# Side-chain substitutions in a minibinder against IF-3

The target was translation initiation factor IF-3 from Thermodesulfobium.

Target sequence: MNVISKEYAVNEEIQIYPSVRLIDVDGQQLGVQSTEEALRLARAKGSDLVLIAPHGSPPVARIMDYGKFRFEQSKKEKSQRKHQRQTVVKEVRLRPAIGGNDLLTKAKAAQDFIDEGNKVKLSVIFRGREMIHMNQGIDLVNRFFALLKNAVMEKLPEVESEKHLVAIIGPAKIKQKTEQKGGLKDA

Starting minibinder: PSLEERQRMLRKRRLNHQINIGFLEGYIASVKSSEKSARAIAQLNDVIDQLFMAEEQLREVEAQL

Folding the sequences together gives this model.
């Protein structure tokens, strides 16, 4: 199989390298160590030795709980898929030159979506040469986001196409999952 | 992927990191909470590292073109 996952060499798999640049669990650099000493240090901490940069000179390894790391990545991916299936994403479109009253109107609509537990896809649509207007678009996303309450920027603004600057905004602390609310009973 | 396709992908990644930096700097300048500011600064530092990595990779690809 020629699909390369971000699978890291761990523990005994690293022994083919005689030495590594070692990073402690808290990010402190411990310098170049023999691989045997790095393994001993990781084991003493009840942790794993994980090769994060195999092509370094020497390779770079970090002490961490690899199982926890893999679990958190898998949980993040599942949460994103589940959220996508259960939640409606409402799009709000802006132009860079939007007037202040129109901006407030769009922000109020977005706030209603957020209050209902939905996500908002904020799209800034450019005309003509987009690079001239990119700073205006970034400023507009900032101003729009500043008008919202109880919201988080779930995906920072990025160019989706040559003409669109897109961000994803969602509820900051949503209560719908807390009680598995009576809304389920009403349905 | 071809070297040209990798170059295009890396240029887009660099652009998006630059956009994220611009957004985060604007957010940090406007936010009043020290906790929100600290989190945004941490994000900014992470994106700056990612920009550096993308620029290094782009330089390598362009040297081969």
């Amino acid at each position: 199989m020629n699909v390369i996952s971000k699978e890291y060499a761990v523990n005994e798999e690293i022994q083919i390298y005689p030495s590594v640049r070692l990073i402690d669990v808290d990010g402190q650099q411990l310098g170049v160590q023999s691989t045997e000493e790095a393994l001993r240090l990781a084991r003493a901490k009840g942790s794993d030795l994980v090769l994060i940069a195999p092509h370094g000179s020497p390779p770079v390894a970090r002490i961490m709980d690899y199982g926890k790391f893999r679990f958190e990545q898998s949980k993040k991916e599942k949460s994103q898929r589940k959220h996508q299936r259960q939640t409606v994403v409402k799009e709000v479109r802006l132009r860079p030159a939007i007037g202040g009253n129109d901006l407030l109107t769009k922000a109020k609509a977005a706030q209603d979506f957020i209050d209902e537990g939905n996500k908002v896809k904020l799209s800034v649509i450019f005309r003509g040469r987009e690079m001239i207007h990119m700073n205006q678009g970034i400023d507009l996303v900032n101003r729009f986001f500043a008008l919202l309450k109880n919201a988080v920027m779930e995906k920072l603004p990025e160019v989706e196409s040559e003409k669109h600057l897109v961000a994803i905004i969602g509820p900051a602390k949503i209560k719908q999952k807390t009680e598995q609310k009576g809304g389920l009973k009403d349905a | 992927p071809s070297l040209e396709e990798r170059q295009r992908m890396l240029r887009k990644r660099r652009l998006n990191h630059q956009i994220n930096i611009g957004f985060l700097e604007g957010y940090i300048a406007s936010v009043k909470s020290s906790e929100k500011s600290a989190r945004a600064i941490a994000q900014l530092n992470d994106v700056i590292d990612q920009l550096f990595m993308a620029e290094e990779q782009l330089r390598e690809v362009e040297a081969q073109l």

Every structure and binding effect here came from a prediction model and is at best a reasonable estimate, since nothing was measured.

## Candidate 1: F23→W

The substitution F23→W, in the binder's first helix, lowered computed binding relative to the starting design, the initial reference. Phenylalanine had nestled among target V141, N142, M153, L156 and P157. Tryptophan kept these neighbors and reached I138 and F145, but the backbone hydrogen bonds from binder positions 23 and 27 to target N142 disappeared. The larger ring may have crowded the site.

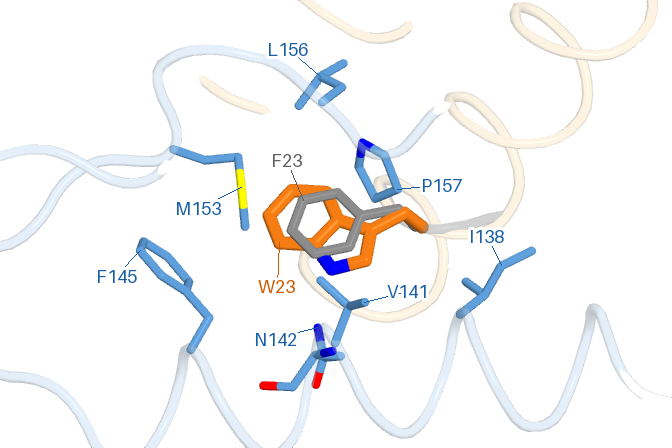
F23→W among target I138, V141, N142, F145, M153, L156 and P157, with the old side chain gray, the new one orange and target residues blue. In every panel, a dashed line is a polar contact in that particular model; the text follows the consensus of the predictions, so the two can differ.

## Candidate 2: N20→Q

Computed binding went up with N20→Q, also in the first helix. Like asparagine, glutamine lay against target L156, but it added a hydrogen bond to the backbone of target P157, probably because its extra methylene brought the amide within reach. Although binder L15 lost touch with target V159, this candidate became the reference.

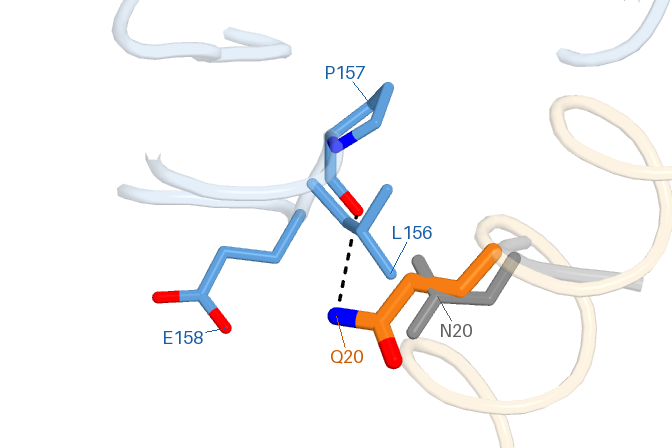
N20→Q beside target L156, P157 and E158.

## Candidate 3: R39→E

With R39→E, in the second helix, computed binding went down. Arginine had only grazed target K185. Glutamate might seem a better partner for lysine, but it found no lasting contact, and the binder moved on the target. Arginine was retained.

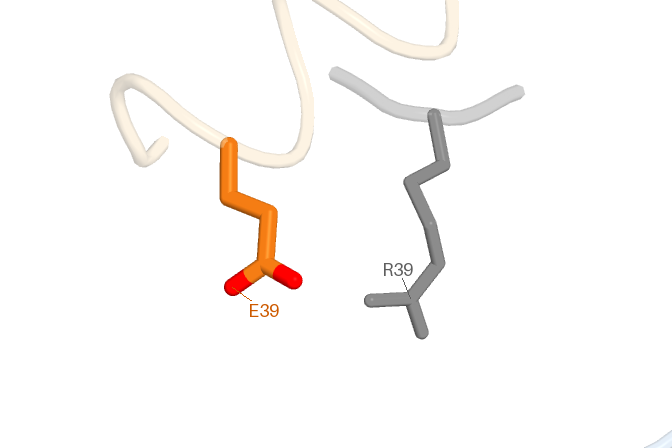
R39→E, with the old binder overlaid on the new pose and no target residue near enough to draw.

## Candidate 4: I19→E

I19→E sent computed binding sharply down. This first-helix isoleucine had filled a hydrophobic patch formed by target M134, I138, P157 and L165. With glutamate, the model could not place the binder reliably, plausibly because burying a charge among nonpolar groups is costly. The reference stood.

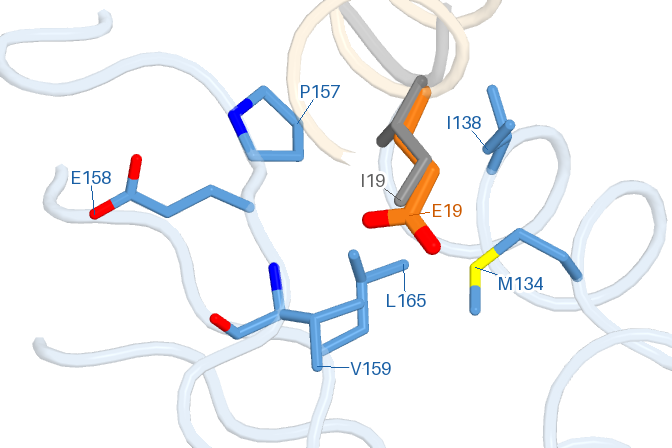
I19→E overlaid on the earlier pose, with target M134, I138, P157, E158, V159 and L165.

## Candidate 5: S30→W

S30→W, farther along the first helix, raised computed binding. Serine had made no consistent contact, whereas tryptophan rested against target F145 and A146 and hydrogen-bonded to N142. An indole offers both a broad nonpolar face and an NH donor, which likely suited this mixed surface. The new reference carried Q20 and W30.

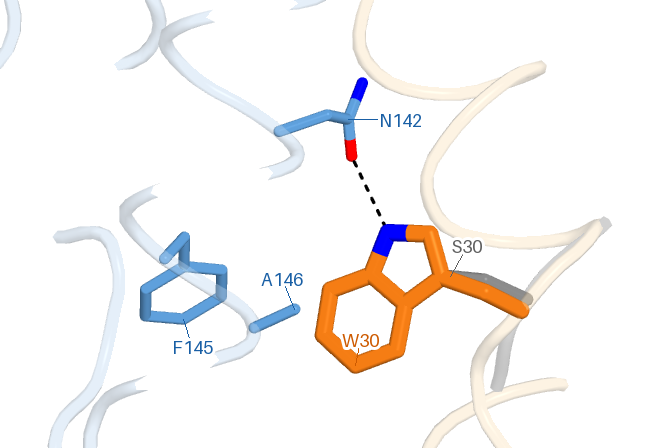
S30→W next to target N142, F145 and A146.

## Candidate 6: G22→A

Computed binding held about level after G22→A. Glycine, in the first helix, had skimmed target I138 and N142, and alanine's methyl settled against I138. That small addition apparently mattered little, and it was not kept.

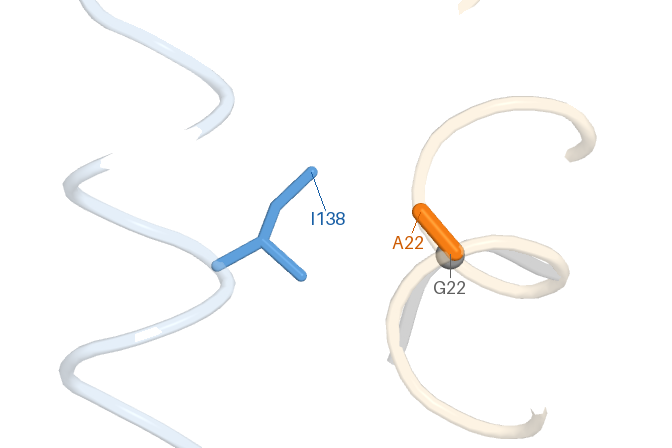
G22→A near target I138.

## Candidate 7: V47→L

V47→L, in the second helix, left computed binding essentially unchanged. Both aliphatic side chains merely brushed target L156, so the extra carbon brought no firmer contact. Valine stayed.

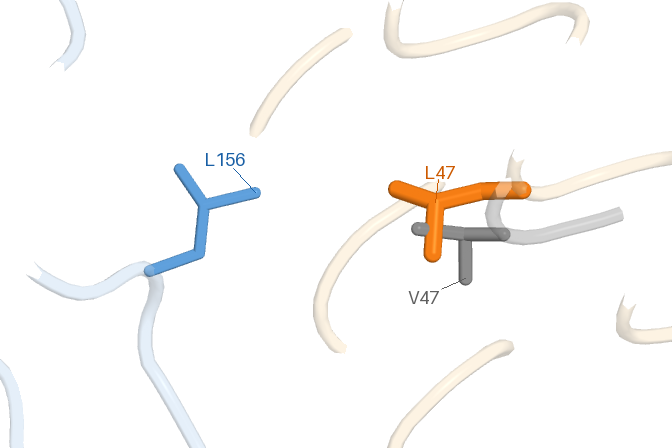
V47→L near target L156.

## Candidate 8: R11→K

Exchanging one positive side chain for another through R11→K made little difference to computed binding. Neither residue engaged the target consistently from this early part of the first helix, and the reference was unchanged.

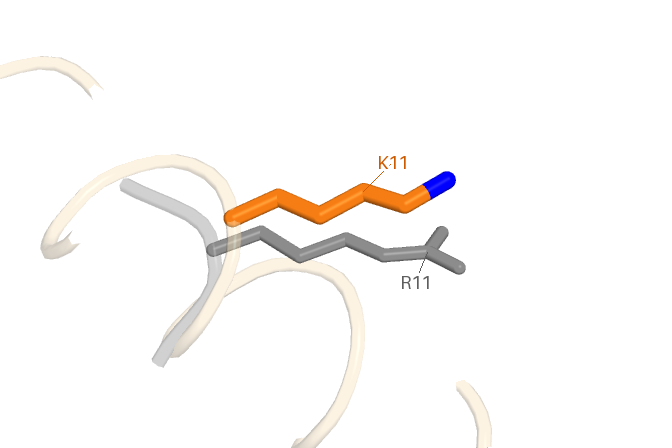
R11→K, with no target residue close enough to show.

## Candidate 9: H17→L

Computed binding fell with H17→L. Neither histidine nor leucine had a stable target contact at this first-helix position, yet the binder repositioned, and its W30 lost both the hydrogen bond to target N142 and the contact with F145. The effect seemed indirect, and leucine was dropped.

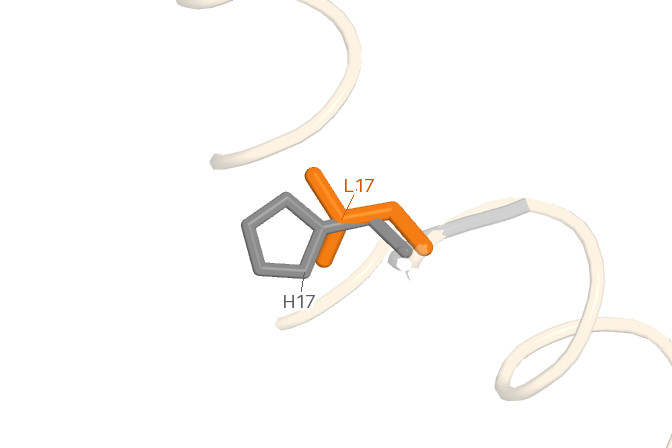
H17→L, without any target residue in drawing range.

## Candidate 10: Y27→N

Y27→N brought a large fall in computed binding. Tyrosine, in the first helix, had laid its ring against target F145. Asparagine preserved the backbone hydrogen bond to target N142 but lost the ring contact. The binder moved, and its W30 let go of N142 and F145, suggesting that tyrosine helped seat this end of the helix. Y27 remained.

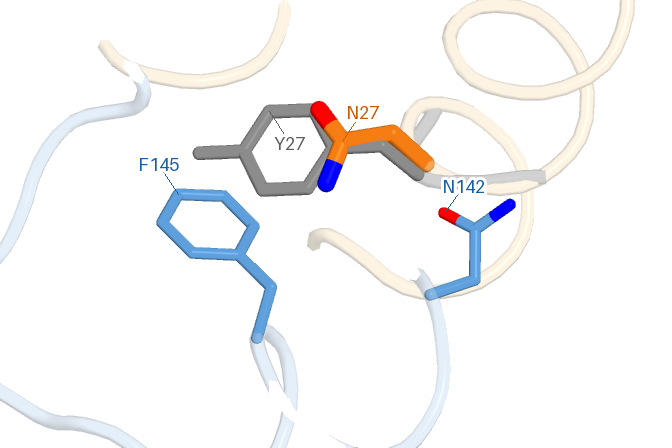
Y27→N with target N142 and F145, the old binder overlaid on the new pose.

## Candidate 11: Q43→V

In the second helix, Q43→V reduced computed binding. Glutamine had lightly touched target L156, while valine met target M1 in an altered pose. Binder W30 again parted from target N142 and F145, a loss that the new contact apparently could not offset. The substitution was discarded.

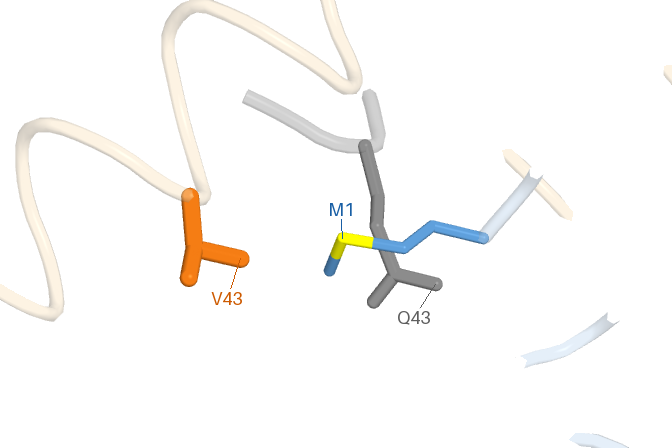
Q43→V near target M1, the old binder superimposed on the new pose.

## Candidate 12: Y27→W

Computed binding dropped steeply with Y27→W. Tryptophan kept tyrosine's backbone bond to target N142 and its contact with F145, and it also reached A146. However, the binder shifted and its W30 lost N142 and F145, perhaps because the two indoles competed for one surface. Together with the asparagine result, this suggested that tyrosine's size and shape mattered, and it was retained.

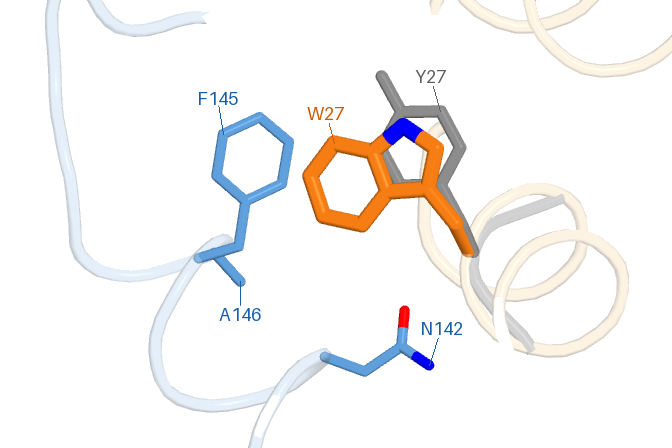
Y27→W with target N142, F145 and A146, the old binder overlaid on the new pose.

## Candidate 13: N16→S

N16→S cut computed binding heavily. Like asparagine, serine touched target E158 and hydrogen-bonded to the backbone of V159, but the binder settled differently. Binder K12 and L15 gained contact with target V159, and L15 with M134, while binder F23, Y27 and W30 all lost their hydrogen bonds to target N142. The shorter side chain may have drawn one end of the first helix inward at the other's expense. Asparagine stayed.

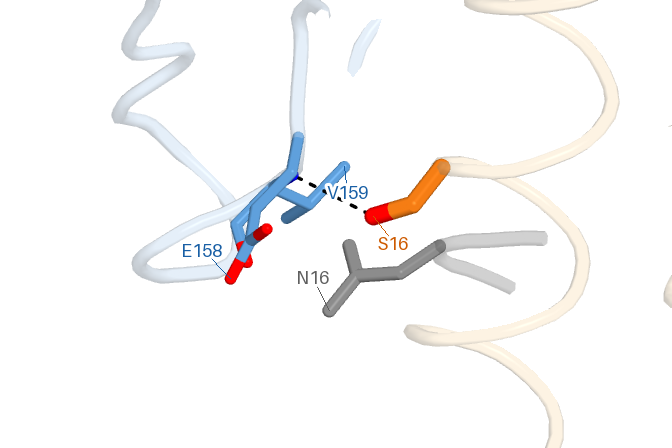
N16→S beside target E158 and V159.

## Candidate 14: I19→V

After I19→V, computed binding was much as before. Valine still met target M134, I138 and P157, though no longer L165. Binder L15 regained target V159, and binder Q20 moved its hydrogen bond from the target's P157 backbone to E158. The patch apparently tolerated a smaller hydrophobic residue far better than a charged one, but the reference kept isoleucine.

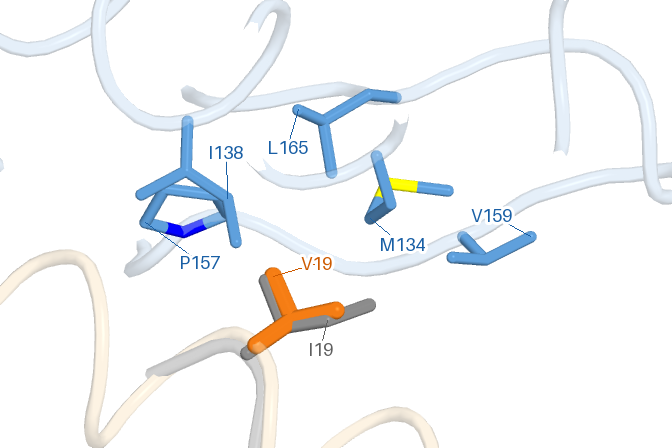
I19→V among target M134, I138, P157, V159 and L165.

## Candidate 15: S34→R

S34→R, in the second helix, took computed binding down. Neither residue held on to the target, so local contacts offered no explanation. The binder moved: its L15 gained target V159, but Q20 lost its bond to the target's P157 backbone, and W30 lost target N142 and F145. Serine was kept.

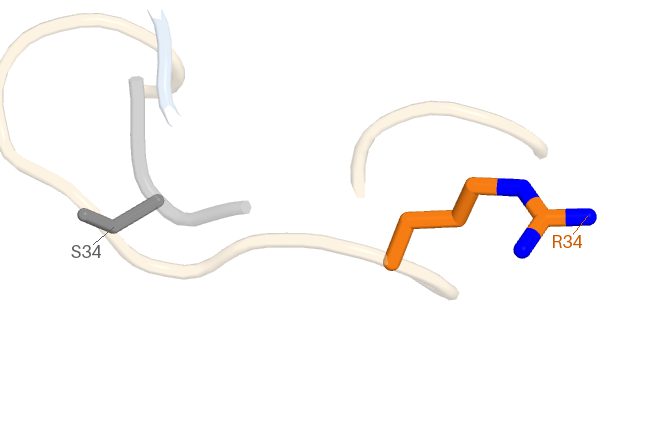
S34→R, with the old binder overlaid on the new pose and no target residue close enough to draw.

## Candidate 16: E4→A

A large drop in computed binding followed E4→A, near the start of the first helix. Neither side chain had a persistent target contact, leaving the cause unclear. The binder was displaced, with the same changes at its L15, Q20 and W30 as in the previous candidate. Alanine was not adopted.

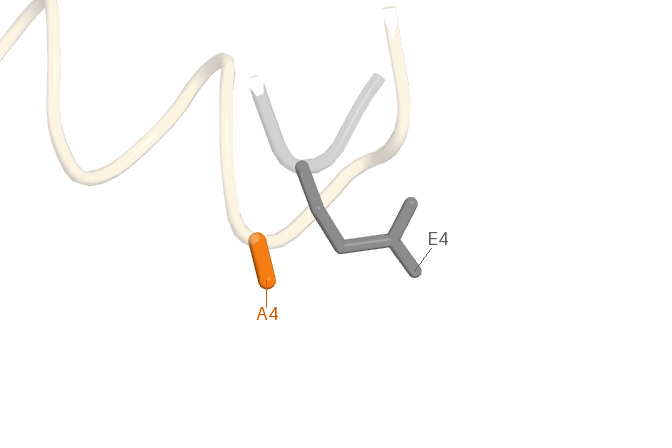
E4→A, with no target residue near enough to show.

## Candidate 17: L24→N

With L24→N, computed binding plunged. This first-helix leucine had leaned against target L156, and asparagine left the model without a trustworthy placement for the binder. A polar amide was probably a poor match for that nonpolar neighbor, and it also favors helices less. Leucine stayed.

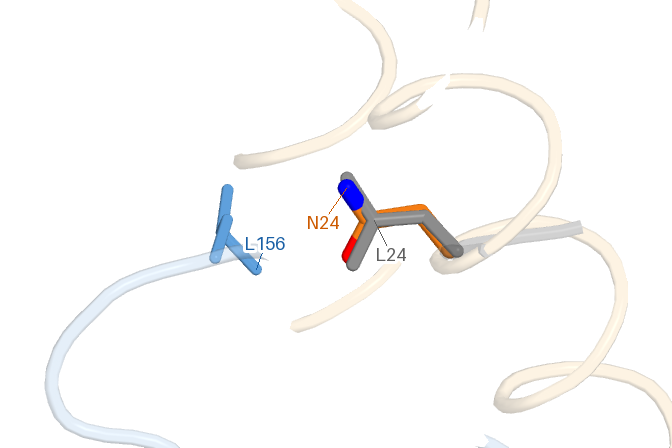
L24→N beside target L156.

## What the predictions favored

The best design combined N20→Q and S30→W. Its computed binding was far above that of the starting design, and its interface was predicted with confidence.

Final minibinder: PSLEERQRMLRKRRLNHQIQIGFLEGYIAWVKSSEKSARAIAQLNDVIDQLFMAEEQLREVEAQL

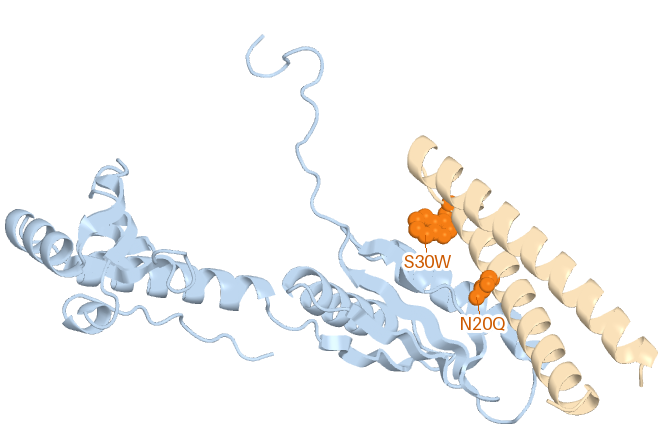
The final complex, with the target pale blue, the binder pale orange and the side chains that differ from the start as orange spheres.

The binder's first helix carried the interface, and the predictions favored a nonpolar center. Position 19 suited isoleucine or valine against target M134, I138 and P157, and position 24 suited leucine against target L156. Position 23 preferred phenylalanine to tryptophan among target V141, N142, M153, L156 and P157. Binder L15 covered target M131, although no alternative was tested there.

Along the target's loop backbone and adjoining strand, the predictions favored amides of suitable length: binder N16 for target V159, and binder Q20 for target P157. Farther along the binder, they favored Y27 and W30 against target F145, with hydrogen bonds to target N142 from the W30 residue and the backbones of F23 and Y27.

The predictions argued against glutamate at 19, asparagine at 24 or 27, serine at 16, and tryptophan at 23 or 27. They also advised caution outside the main interface, where substitutions at 4, 17, 34, 39 and 43 moved the binder and lowered computed binding, most often with W30 losing its hold on target N142 and F145.